The binder covers a surface of its target, a NUDIX hydrolase from Actinomycetes, made up of a helix and the strands and loops beside it. Glutamates and arginines are plentiful there, with a few nonpolar side chains among them.

Target sequence: MRIVRAAAAVVVGADGRLLLIRRGTDPQRGRWSVPGGRVEPGETVAEAAVREAFEETGARVRAERELGVVRVPGGPGVVYEVHDVAAAYLGGTLRPGDDADEVRWVAPQELSALPTTDGLLEHLARFGIPVR

The starting design is a helical minibinder of 88 residues: LEEQHKKLHKLSDDLYEEIEKIPKKPTKKEREYMLNLLRIIEVIEKLLEQTEKFDKEDLELLRKHVKEARKVQPSKVADKVEEFLEEQ

Predicted structure:
Amino acid sequence: MRIVRAAAAVVVGADGRLLLIRRGTDPQRGRWSVPGGRVEPGETVAEAAVREAFEETGARVRAERELGVVRVPGGPGVVYEVHDVAAAYLGGTLRPGDDADEVRWVAPQELSALPTTDGLLEHLARFGIPVR
Amino acid sequence: LEEQHKKLHKLSDDLYEEIEKIPKKPTKKEREYMLNLLRIIEVIEKLLEQTEKFDKEDLELLRKHVKEARKVQPSKVADKVEEFLEEQ
């Protein structure tokens, strides 16, 4: 069993909308999630969240606090330990990164109508993030 | 501090543009450079929240991160941040 550390940026705009990407690659291609990816050697979780937000969406953000950890299967013998980081939006021109098909601000009440990645709304709600 | 904040905003833009040039699968050296640039950006964001005068400890931290970035490779953006620091 391998544990791979990952970080995700939970970016809430001034109007309460969440910054989401639509996955362009497997697993869960076509489903909406928060931007994120692996923590690189020498990075903190907060630094990885900031970098991934910029790489995947163009958003410039400031990490504020860790919200919690979610463990997600990553394939045979692999588990991703995903650290969700609350981050403030500072600006930047939004555009999808190479592994995303689309980037969007999504209101909480719109989330139930989107095909989101497994468990996303449940764990965001557990972390106190409005999802409705 | 209005003029200095204007310079800091431009430096932040330049730093993000430099980071965007780094490959998605960076070498160890490129990764180290990227991390130092992100750390520079983080301190710049703290300075932008300061309205009366810049905190000396934050300026010293910025200077430290500039030195670390330049140890990894030549960096025009780090040179620009150093020029800003020399004016303080």

All structures and binding outcomes described here come from computation, and none has been measured. Each variant makes one replacement in the best design so far and is compared with that design.

What happens with Glu49→Met, in the binder's second helix? Predicted binding is stronger, and the replacement is carried forward. Glu49 forms a salt bridge with the target's Arg62, whereas methionine only grazes that arginine. The contacts alone do not explain the gain, though an exposed ion pair may be worth little when water already solvates its partners well.

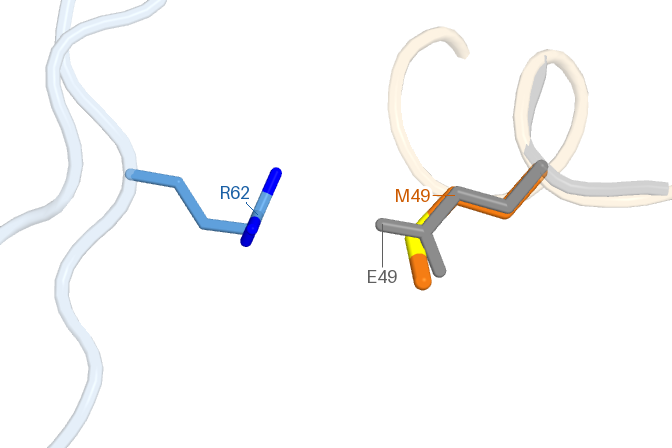
Glu49→Met beside the target's Arg62, with the old side chain in gray, the new one in orange and the target residue in blue. In every panel, a dashed line is a polar contact in that particular model; the text counts only contacts that most of the models share.

How does Glu42→Val, in the same helix, fare? This variant ranks better and becomes the best design so far. Glu42 holds its negative charge close to the target's Glu47, while valine rests against Glu47 without any charge, so relief of repulsion is a likely reason. Elsewhere, the binder's Glu45 gains packing and a salt bridge with the target's Arg62, and its Glu20 loses a salt bridge to the target's Arg95.

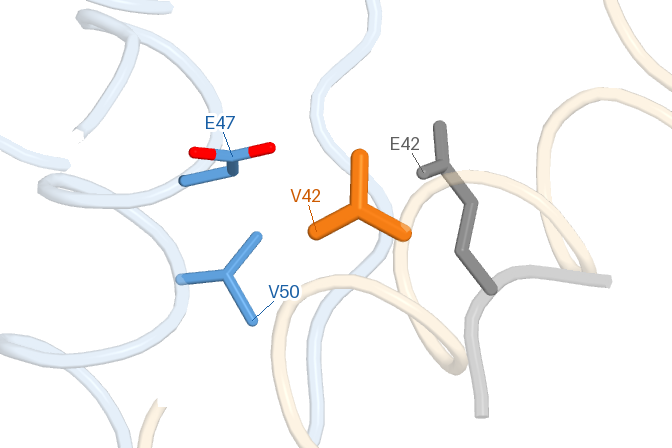
Glu42→Val, with the target's Glu47 and Val50.

What does Arg31→Trp do, near the start of the second helix? Predicted binding is much weaker, so arginine stays. Arg31 makes salt bridges with the target's Glu40 and Glu55, despite lying near the like charge of Arg51. Tryptophan instead leans against Glu40 and Arg51. Its bulky double ring may fit poorly in this charged patch, though the contacts do not show which difference matters most.

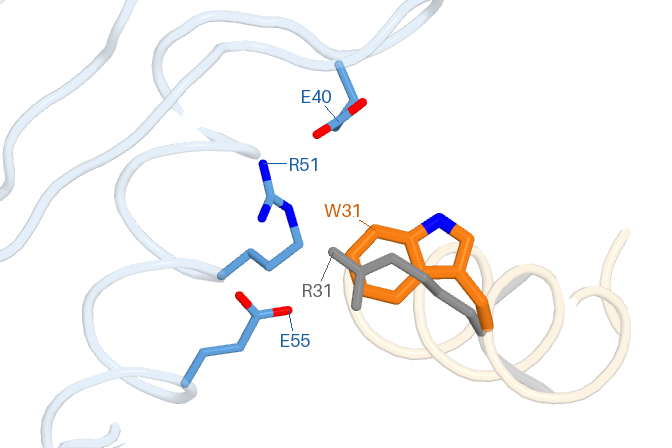
Arg31→Trp among the target's Glu40, Arg51 and Glu55.

What comes of Tyr16→Glu, in the first helix? The variant ranks far worse and is set aside. Tyr16 lies against the target's Phe54 and Arg60. With glutamate, the binder cannot be placed reliably on the target, so there are no new contacts to describe. A possible charge match with Arg60 seems a poor substitute for the broad face of the ring.

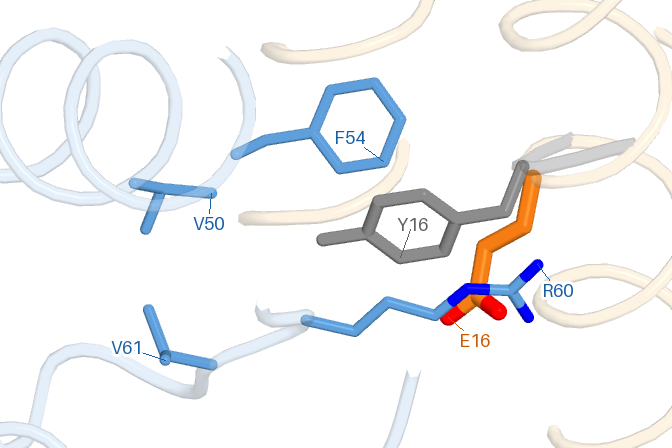
Tyr16→Glu, superimposed on the earlier design's pose, with the target's Val50, Phe54, Arg60 and Val61.

How does the design respond to His65→Ile, in the third helix? It ranks about the same, and histidine is retained. Neither side chain keeps up a contact with the target. The hydrogen bond from the binder's Arg39 to the backbone of the target's Gly42 disappears in this variant, without an evident cost.

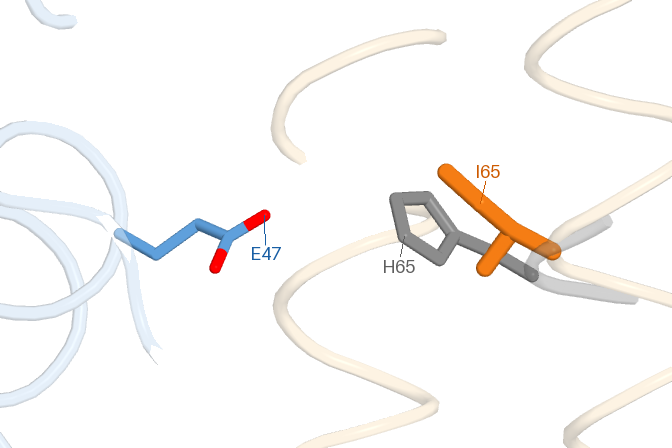
His65→Ile, shown with the target's Glu47.

What is the effect of Tyr16→Arg? This variant is expected to be a much weaker binder, and tyrosine stays. Where tyrosine gives defined contacts with the target's Phe54 and Arg60, arginine yields no trustworthy bound arrangement. It could repel Arg60, but since either charge does badly here, losing the ring's packing is the simpler inference.

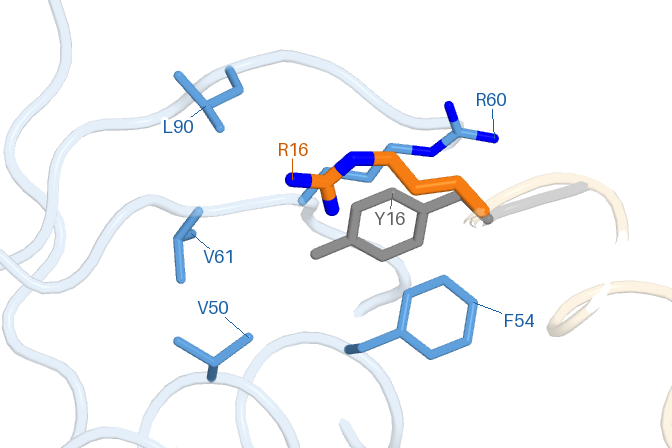
Tyr16→Arg, overlaid on the earlier design's pose, with the target's Val50, Phe54, Arg60, Val61 and Leu90.

Where does Leu35→Asp, in the second helix, leave the design? It ranks far worse, so leucine is kept. Leu35 only brushes the target's Glu40, Glu43 and Arg51, but aspartate brings a negative charge close to Glu40. Repulsion probably contributes, which suggests that even a position with light contacts has to suit the charges around it.

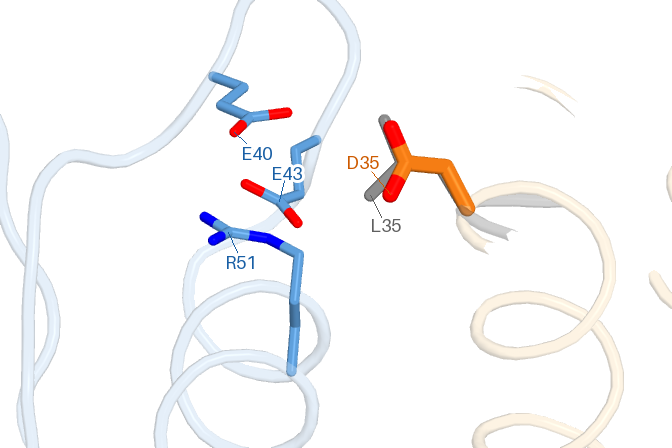
Leu35→Asp near the target's Glu40, Glu43 and Arg51.

What about Tyr16→Phe? Predicted binding is essentially unchanged, and the best design so far keeps tyrosine. Phenylalanine preserves the contacts with the target's Phe54 and Arg60 and also meets Val50. It differs from tyrosine only in lacking the hydroxyl, so that group appears dispensable.

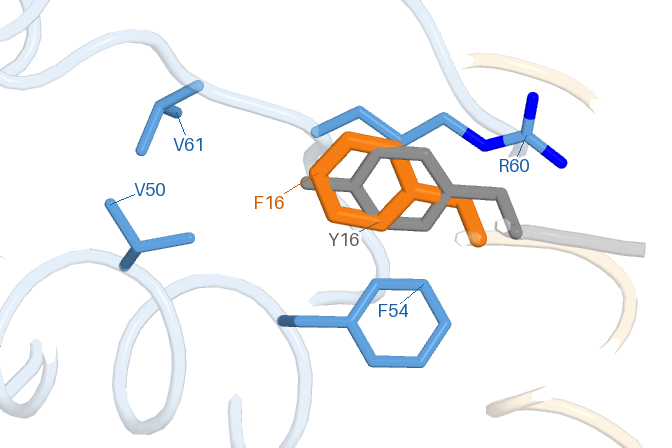
Tyr16→Phe, with the target's Val50, Phe54, Arg60 and Val61.

How does Tyr16→His compare? Predicted binding is far weaker, and the replacement is dropped. Histidine still lies against the target's Arg60 but loses tyrosine's contact with Phe54. Its ring is smaller and more polar, which suggests that being aromatic is not enough: the position seems to need a nonpolar face large enough to reach Phe54.

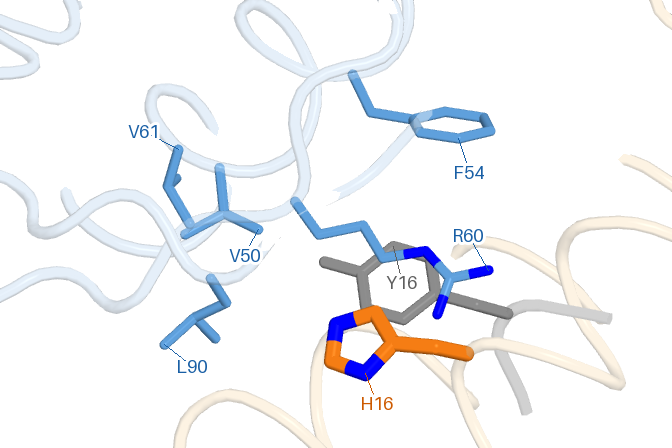
Tyr16→His, with the target's Val50, Phe54, Arg60, Val61 and Leu90.

What follows from Leu38→Phe, midway along the second helix? The variant is expected to be a much stronger binder and becomes the best design so far. Leucine contacts the target's Arg51, while phenylalanine spreads across Val50, Arg51 and Phe54. These residues sit on neighboring turns of the target's helix, and the larger ring probably covers nonpolar surface that leucine leaves open.

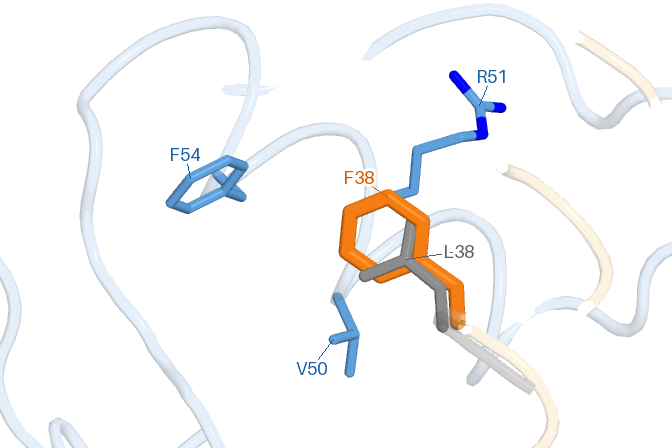
Leu38→Phe beside the target's Val50, Arg51 and Phe54.

How does Glu45→Asp, farther along that helix, turn out? The ranking hardly moves, and glutamate remains. Glu45 touches the target's Arg62 and Leu90 and forms a salt bridge with Arg62. The shorter aspartate keeps only the packing against Arg62, so the salt bridge and the Leu90 contact appear to add little.

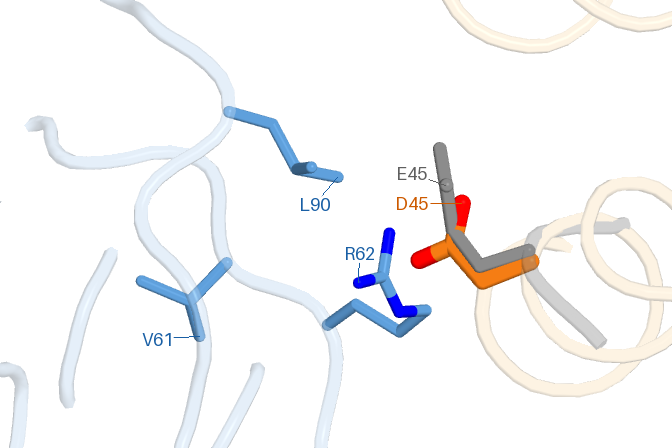
Glu45→Asp, with the target's Val61, Arg62 and Leu90.

What happens with Arg31→Tyr? Predicted binding stays about level, and arginine is retained. The salt bridges to the target's Glu40 and Glu55 give way to a hydrogen bond and packing with Glu40, and the binder's Met34 gains contact with the target's Arg51. A positive charge therefore seems optional here. Tyrosine's hydroxyl and slimmer ring may suit the patch better than tryptophan does, although tryptophan was tried before Phe38 was present.

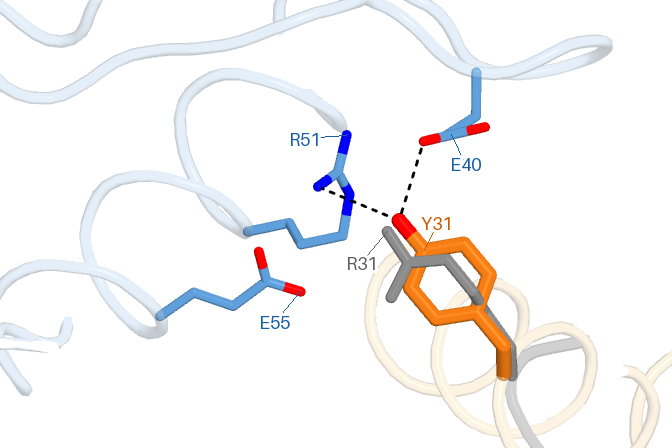
Arg31→Tyr among the target's Glu40, Arg51 and Glu55.

What does Arg63→Lys, in the third helix, do? The variant ranks about the same and is not carried forward. Neither residue has a lasting contact with the target, and the positive charge is preserved, so the interface probably feels little difference.

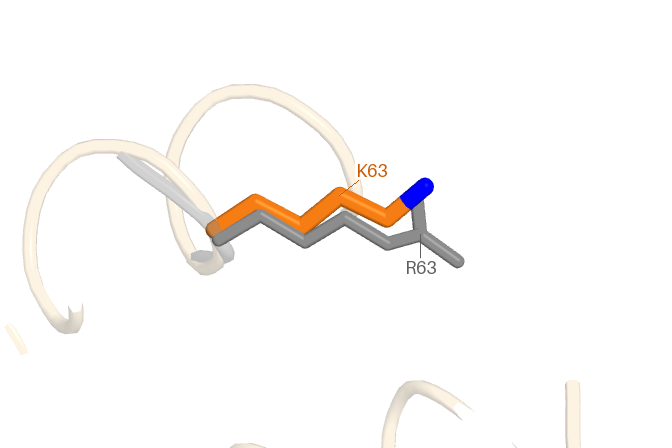
Arg63→Lys, with no target residue near enough to be drawn.

How does Glu20→Met, in the first helix, fare? It is expected to bind about equally well, and glutamate stays. Either side chain lies against the target's Phe54. The contact may depend mostly on the methylene groups they share, leaving the chemistry of the tip less important.

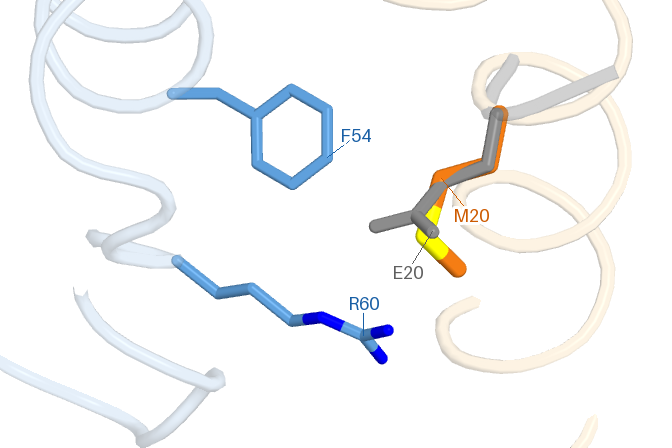
Glu20→Met, with the target's Phe54 and Arg60.

What is the effect of Phe38→Gln? Predicted binding is much weaker, so phenylalanine is kept. Glutamine maintains the contact with the target's Arg51 but gives up Val50 and Phe54. Leucine has the same limited reach and also ranks far below phenylalanine, supporting the inference that covering this nonpolar patch is what counts.

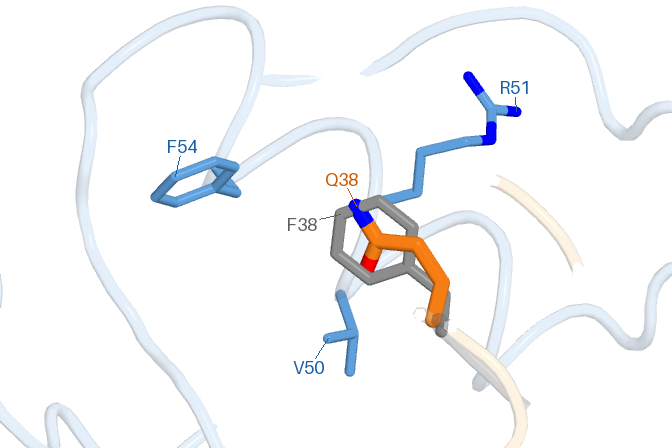
Phe38→Gln beside the target's Val50, Arg51 and Phe54.

What comes of Val42→Glu, which restores the starting residue? The variant ranks far worse, and valine stays. In the best design so far, valine touches the target's Glu47 and Val50, whereas glutamate meets only Glu47. Losing nonpolar contact and setting one acidic side chain against another are plausible reasons, consistent with the earlier comparison at this position.

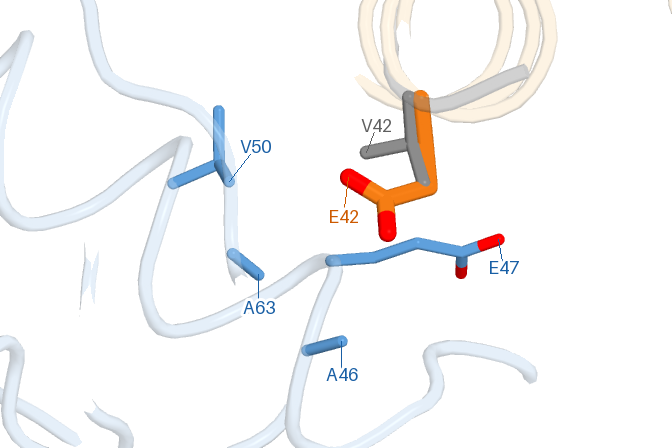
Val42→Glu, with the target's Ala46, Glu47, Val50 and Ala63.

The best design overall carries Leu38→Phe/Glu42→Val/Glu49→Met. It ranks far better than the starting design, and its interface is predicted with confidence.

Final sequence: LEEQHKKLHKLSDDLYEEIEKIPKKPTKKEREYMLNLFRIIVVIEKLLMQTEKFDKEDLELLRKHVKEARKVQPSKVADKVEEFLEEQ

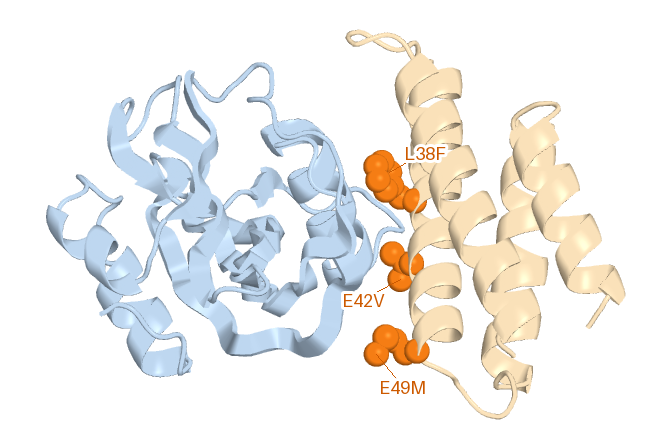
The whole final complex, with the target in pale blue, the binder in pale orange and the side chains that differ from the start as orange spheres.

The predictions favor a binder that covers the target's Val50 and Phe54 with largely nonpolar side chains. Binder position 38 does best with phenylalanine, which spans these residues and Arg51, and far less well with leucine or glutamine. Position 16 calls for tyrosine or phenylalanine against the target's Phe54 and Arg60. Position 42 favors a small, uncharged side chain such as valine next to the target's Glu47, and position 49 prefers methionine to glutamate near the target's Arg62.

Around this center, the final model pairs the binder's Asp13 with the target's Arg60, Lys24 with Asp98 and Arg39 with Glu47, and sets the binder's Ile19 against Phe54, though no variant replaces these residues. Other binder positions allow some choice: arginine or tyrosine at 31, glutamate or methionine at 20, and glutamate or aspartate at 45. The replacements at 63 and 65, away from the interface, make little difference.

For stronger predicted binding, avoid acidic residues at binder positions 35 and 42, which face the target's Glu40 and Glu47, and avoid tryptophan at 31. Keep the large rings at 16 and 38, where every more polar or charged replacement tried ranks far worse.